Engineer: The target is a DarT domain-containing protein from Bacillota: MVDIKARGIDHLVHFTNINNIDNIMRHGLLNTQDLKEQNIPFIFTDEYKLDGRHGLSLSVQFPNYKMFYSKTNKSPQNDMVVLLIAPELINEKKCLYFYGNAATTELRNMSSSDLMTDIAWETMFSDKVDGILRSELNIPNSFTTNPQAEVICLEPIEPKYIKKIICKSDDQLDRVSNYLDIVGKNEHYFKPRKDYTFW

The starting nanobody, numbered sequentially like the target, is: EVQLVESGGGLVQAGGSLRLSCAASGSIGKIVLMRWYRQAPGKQRELVASITKRGKANYVDSVKGRFTISRDNAENTLYLQMNSLKPEDTAVYYCWDQVDTPRLDEYWGQGTQVTVSS

The two are predicted to dock like this:
């Protein structure tokens, strides 16, 4: 069991298309294979495949800049919102812990069993990762050493884990305002930088 | 810092009406979302209504059709028009807002008492 509270981790972060929100709040976050098998419509925004498995990509505490810009640059119809996910999910679901971008050759070649360990989790916060020296970053204890680090959840994420829906614009906020006290607006979350600041 | 001050509470007979106001002051230019909450004695604080900067209003089922939330962005004032009041509406009513900052800063008012007698 990994220690979320001692690091001050308040949430995990997930990007999705606003048009997926109603289905997500009804059915949970499902991977693409499950969505197709259940005939649930979706806009592809965040599927990750590794070794033939399907997972839901999350970052820890801060929006993953590479993941965000990669998705928005590839889809002109992409109308993104941010989900803040209850971090307790890490100890309740099968998760893979990537100390960097999961698509890199080194991490793609690691087995699921190696990526599910307490060591894999702690490596996300190591003093040195991918040439990045944590002691030089001046970041909170809750932040991963590499801002591209990912948690891949291998199981469906039920609606109860969704703490917040963060919108970029007033128009988006209006569209999801029926979800009441879990909606908010913060355009900064849509401008993440690799140095853990916002544009 | 934003300061929120509620007013308009009081004692009213069942079936009556009240209008609550909440005046916002301080660093108010970034307010994007405003809500009314209420807390009855011995109960948890609950959402009543929410309104976006562009005026999109949403209500919990127990007050739909009876309560109307509105906001005046020029005066930075939030209102709750409460009609057809019932004894179960008796509570302290709190104003709340969210400010568009990197930390999603939230502010609460001190509350105003609404008492509905039979």
């Amino acid at each position: 069991m990994v220690d979320i509270k001692a690091r001050g981790i308040d949430h995990l972060v997930h990007f999705t298309n606003i048009n997926n929100i109603d289905n997500i709040m009804r059915h949970g976050l499902l991977n693409t294979q499950d969505l197709k098998e259940q005939n649930i419509p979706f806009i592809f925004t965040d599927e990750y495949k590794l070794d033939g498995r399907h997972g839901l990509s999350l970052s820890v505490q801060f929006p993953n800049y590479k993941m965000f810009y990669s998705k928005t640059n590839k889809s002109p119809q992409n109308d993104m919102v941010v989900l803040l996910i209850a971090p307790e999910l890490i100890n309740e679901k099968k998760c893979l812990y990537f100390y960097g971008n999961a698509a890199t050759t080194e991490l793609r070649n690691m087995s699921s069993s190696d990526l599910m360990t307490d060591i894999a989790w702690e490596t996300m916060f190591s003093d040195k990762v991918d040439g990045i020296l944590r002691s030089e970053l001046n970041i909170p204890n809750s932040f991963t050493t590499n801002p591209q680090a990912e948690v891949i959840c291998l199981e469906p994420i039920e609606p109860k884990y969704i703490k917040k829906i963060i919108c970029k614009s007033d128009d988006q906020l209006d569209r999801v305002s029926n979800y009441l006290d879990i909606v908010g607006k913060n355009e900064h979350y849509f401008k993440p930088r690799k140095d853990y600041t916002f544009w | 810092e934003v300061q929120l001050v509620e007013s308009g509470g009081g004692l009213v007979q069942a079936g009556g009406s009240l209008r609550l106001s909440c005046a916002a002051s301080g660093s108010i230019g970034k307010i994007v979302l405003m809500r009314w909450y209420r807390q009855a004695p011995g109960k948890q604080r609950e959402l009543v209504a929410s309104i976006t900067k562009r005026g999109k209003a949403n209500y919990v089922d127990s007050v739909k059709g009876r309560f109307t939330i509105s906001r005046d962005n020029a005066e930075n004032t939030l209102y709750l028009q409460m009609n057809s009041l019932k004894p179960e509406d008796t509570a302290v009513y709190y104003c709340w807002d969210q400010v568009d900052t990197p930390r999603l800063d939230e502010y609460w008012g001190q509350g105003t008492q609404v008492t509905v007698s039979s």

All structures and binding effects here are computed, not measured. What does L104H do in the first round?

Analyst: Leu104, in the binder's CDR3, rests against the target's Ile166 and Asn186. With histidine, computed binding goes up, and this becomes the reference. His104 only grazes those residues and target Lys185, so the contacts don't explain the gain.

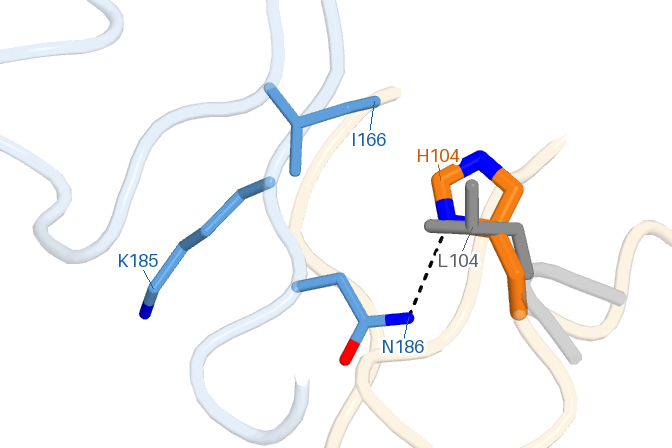
L104H near target Ile166, Lys185 and Asn186, with the old side chain gray, the new one orange and target residues blue. Throughout, dashed lines are the polar contacts of just the one model drawn; the discussion ignores those that don't recur across predictions.

Engineer: What about N58H in CDR2?

Analyst: Asn58 hydrogen-bonds to the target's Ser177, including its backbone, and packs against Ser177 and Leu180. Predicted binding is much weaker. No reliable pose emerges; a ring probably cannot reproduce the small amide's bonding geometry.

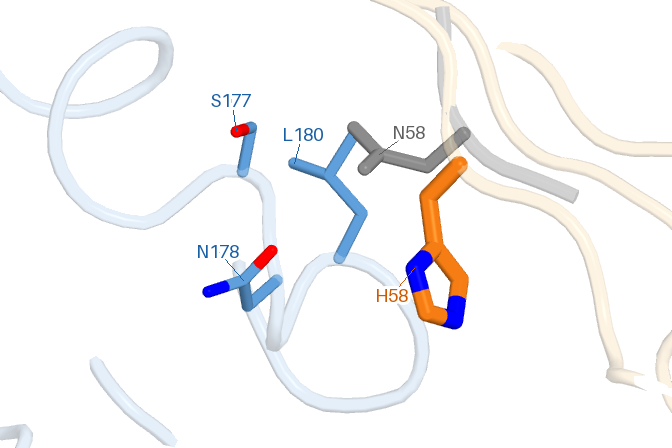
N58H with target Ser177, Asn178 and Leu180.

Engineer: And T101F in CDR3?

Analyst: Thr101 makes a backbone hydrogen bond to target Asn186. The mutant scores below the reference. Phe101 merely brushes target His188 and the bond disappears, suggesting that bulk displaces the loop.

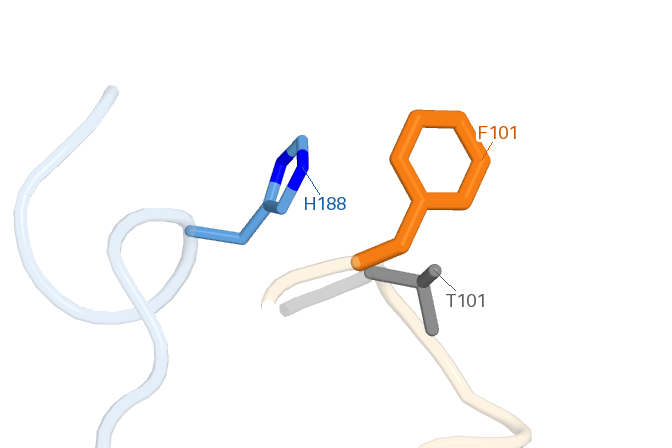
T101F with target His188.

Engineer: How do L33F and N58S fare together?

Analyst: Leu33, in CDR1, sits against target Val183, while Asn58 holds Ser177 and Leu180. The pair comes out far behind in the prediction, with no dependable pose. Serine may be too short for asparagine's bonds, but this round cannot separate the mutations.

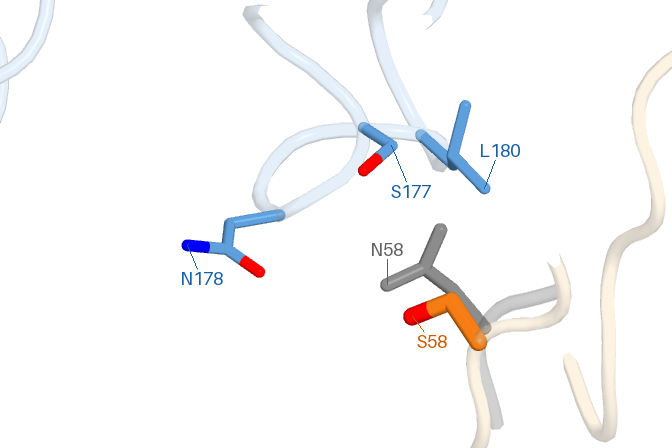
N58S with target Ser177, Asn178 and Leu180.

Engineer: What happens with R54S in CDR2?

Analyst: Arg54 lies against the target's Asp170 and Asp174 and forms a salt bridge with Asp171. Serine is predicted to boost binding, and it carries forward. Ser54 hydrogen-bonds to Asp174, while binder Leu33, Thr52 and Asp100 gain packing on target Leu173, Asp174 and Lys185, respectively. A short side chain may let the binder settle closer, outweighing the lost salt bridge.

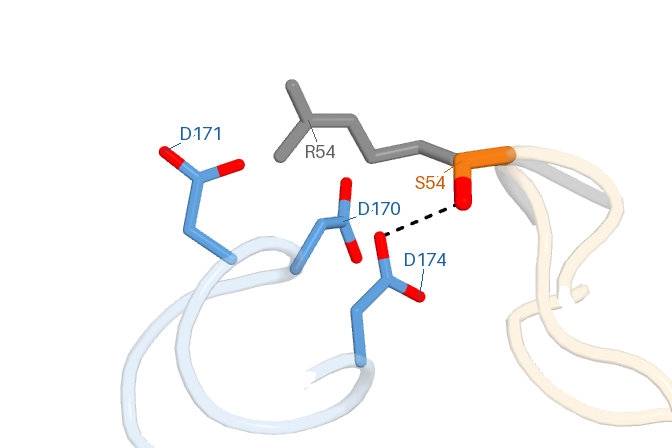
R54S with target Asp170, Asp171 and Asp174.

Engineer: What about V32P with L33V in CDR1?

Analyst: Val32 leans on target Lys185, and Leu33 on Leu173 and Val183. Computed binding is essentially unchanged, so the reference stays. Pro32 keeps the Lys185 contact, Val33 hardly reaches Leu173, and binder Lys30 gains a salt bridge with target Glu187. The gain and loss may cancel.

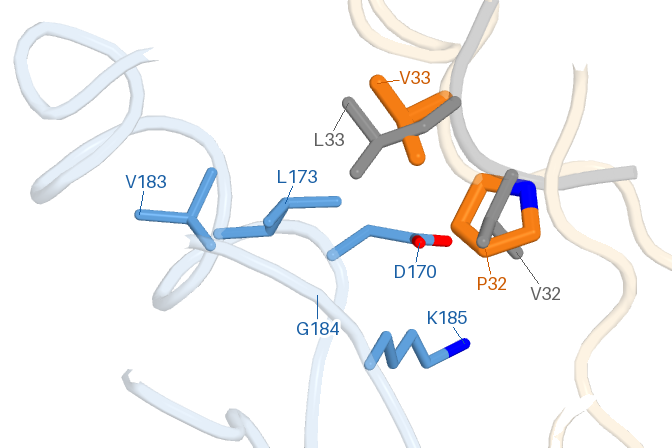
V32P and L33V with target Leu173, Val183 and Lys185.

Engineer: And E106W in CDR3?

Analyst: Glu106 only skims target Lys164. Computed binding goes down. Tryptophan finds no lasting contact, and binder Thr101 loses its backbone bond to Asn186, so even a peripheral residue may influence how the loop sits.

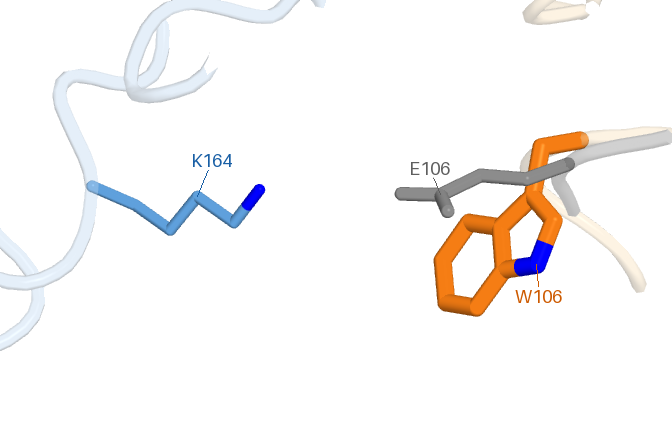
E106W with target Lys164.

Engineer: How does K56R do in CDR2?

Analyst: Lys56 packs against target Asp174 and hydrogen-bonds to its backbone. Arginine scores far below the reference, leaving no trustworthy pose. The charge is the same, so the broader guanidinium group may fit poorly.

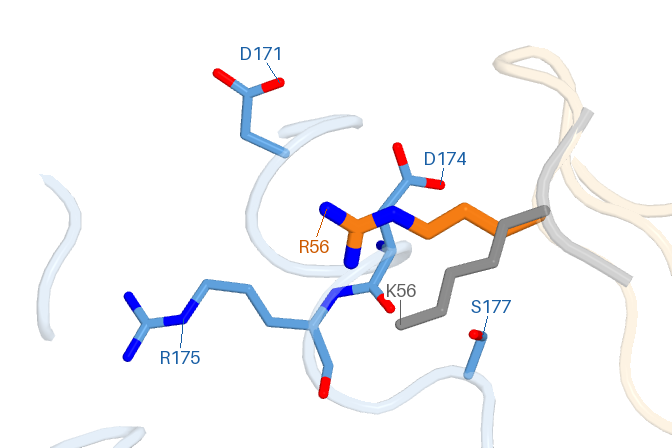
K56R, overlaid on the earlier design's pose, with target Asp171, Asp174, Arg175 and Ser177.

Engineer: What about L33R?

Analyst: Leu33 touches the target's Leu173 and Val183. Arginine is predicted to diminish binding sharply. The pose becomes uncertain, plausibly because a long, charged side chain suits this hydrophobic patch badly.

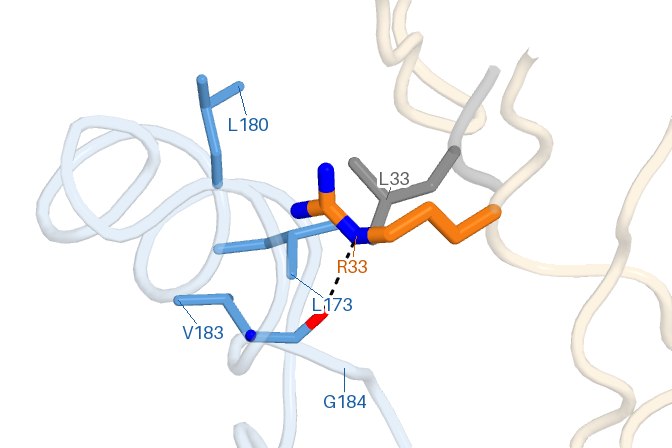
L33R with target Leu173, Leu180 and Val183.

Engineer: And V32N together with T52A?

Analyst: Val32 contacts target Lys185; Thr52, in CDR2, packs on Leu173 and Asp174 and hydrogen-bonds to the latter. Predicted binding is far weaker, without a convincing pose. Alanine lacks the hydroxyl and asparagine makes a nonpolar contact polar, so either could be responsible.

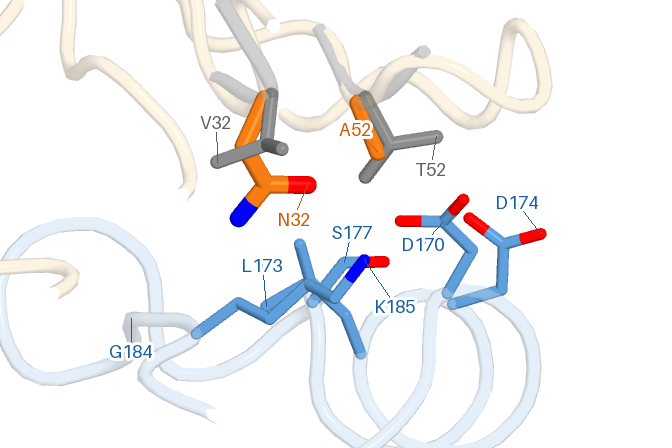
V32N and T52A, overlaid on the earlier design's pose, with target Leu173, Asp174 and Lys185.

Engineer: What does L33F do alone?

Analyst: It replaces the leucine lying against target Leu173 and Val183. Computed binding goes down steeply. Phe33 keeps Leu173 but misses Val183, and binder Thr101 loses its bond to Asn186. The ring may shift the binder. This mutation could also account for the earlier double mutant's result, leaving N58S unresolved.

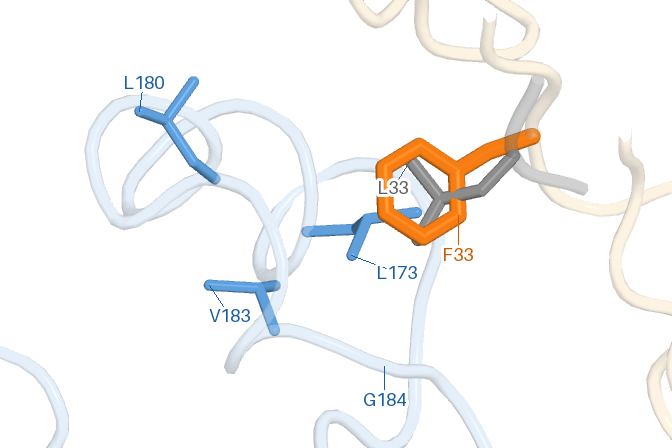
L33F with target Leu173, Leu180 and Val183.

Engineer: How about D100K in CDR3?

Analyst: Asp100 packs on target Lys185 and Asn186, forms a salt bridge with Lys185 and hydrogen-bonds to the backbone of Glu187, whose like charge is close by. Lysine comes out far behind in the prediction. No pose is well supported; giving up the bridge and facing Lys185 with a positive charge probably outweighs any attraction to Glu187.

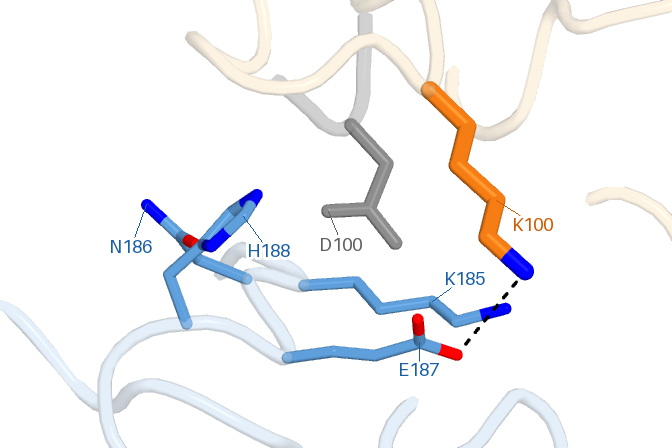
D100K with target Lys185, Asn186 and Glu187.

Engineer: And T52H?

Analyst: Thr52 nestles against target Leu173 and Asp174, hydrogen-bonding to the aspartate. With histidine, predicted binding is much weaker and the placement unreliable. The ring is probably too large to make threonine's close contacts.

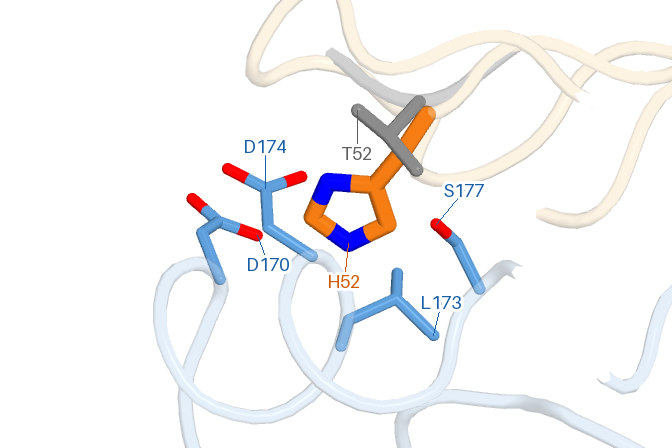
T52H, overlaid on the earlier design's pose, with target Leu173, Asp174 and Ser177.

Engineer: What about T101S with R103G in CDR3?

Analyst: Thr101 has its backbone bond to target Asn186, and Arg103 has no persistent target contact. The pair scores above the reference and replaces it. Ser101 keeps the bond, and Gly103 also stays clear of the target. The loop may settle more easily, but the contacts give no explanation, and neither mutation can be credited alone.

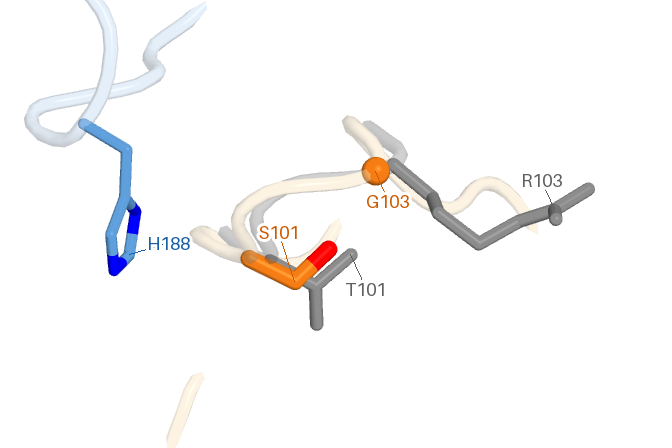
T101S and R103G with target His188.

Engineer: How does L33Y fare?

Analyst: In this reference, Leu33 packs on target Val183. Tyrosine is predicted to diminish binding. It touches Leu173 and Val183 and hydrogen-bonds to the backbone of target Leu180, but binder Arg35 loses its own bond there. The larger residue seems to compete with its neighbour.

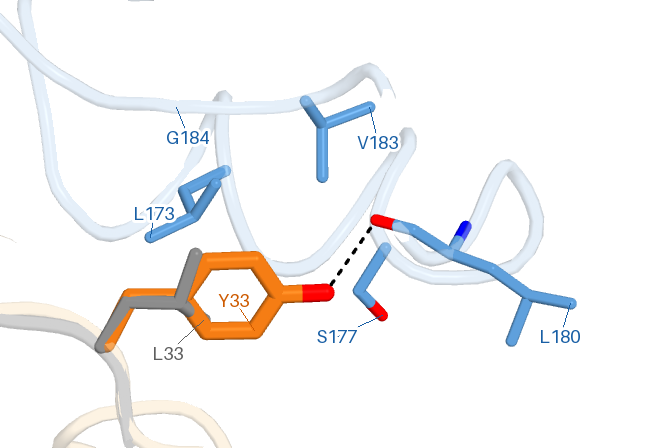
L33Y with target Leu173, Leu180 and Val183.

Engineer: And D100S?

Analyst: Asp100 packs on target Lys185 and Glu187, with a salt bridge to the first and a hydrogen bond to the second's backbone. Computed binding goes down. Ser100 scarcely reaches Glu187, and binder Leu33 and His104 lose their packing on target Val183 and Gly184. As with lysine, the carboxylate's bonds appear worth more than relief from Glu187's repulsion.

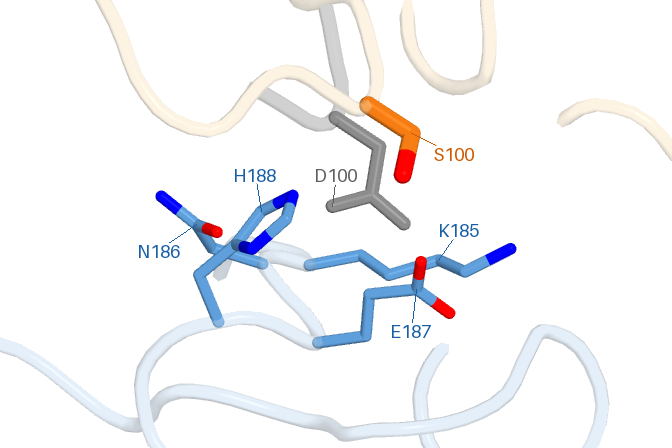
D100S with target Lys185, Asn186 and Glu187.

Engineer: Which design is best overall?

Analyst: The one carrying R54S, T101S, R103G and L104H. Its predicted binding is far stronger than the starting nanobody's, though the modelled interface is only moderately certain. Its sequence is: EVQLVESGGGLVQAGGSLRLSCAASGSIGKIVLMRWYRQAPGKQRELVASITKSGKANYVDSVKGRFTISRDNAENTLYLQMNSLKPEDTAVYYCWDQVDSPGHDEYWGQGTQVTVSS

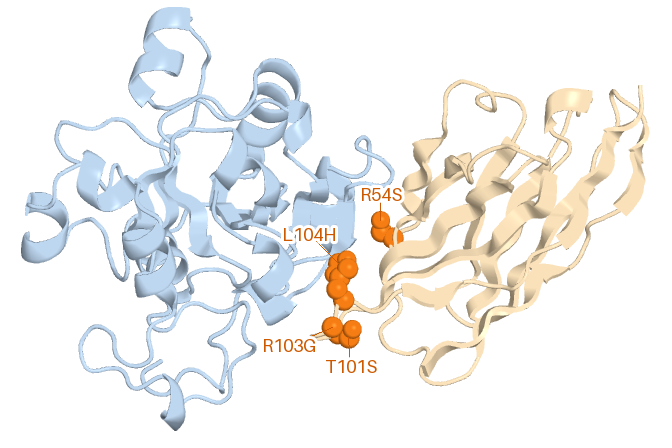
The final complex, with the target pale blue, the binder pale orange and the side chains that differ from the start as orange spheres.

Engineer: What does this target want from a binder?

Analyst: Along the target's Leu173, Asp174 and Ser177, the predictions favor compact polar residues: the binder's Thr52, Ser54 and Asn58, along with lysine rather than arginine at 56. Near target Val183, they favor a modest aliphatic side chain at binder position 33. Binder Arg35 bonds to the backbone of target Leu180, Asp181 and Val183, and framework Leu47 packs nearby, though neither is varied here.

Along the target's Lys185 to His188, the predictions favor aspartate at binder position 100 and a small residue at 101 that preserves the backbone bond to Asn186. Binder Val32, Gln98 and Pro102 also contact this stretch, and histidine is preferred to leucine at 104. They argue against aromatic rings at binder positions 33, 52, 58, 101 and 106, arginine at 33, and removing or reversing the charge at 100.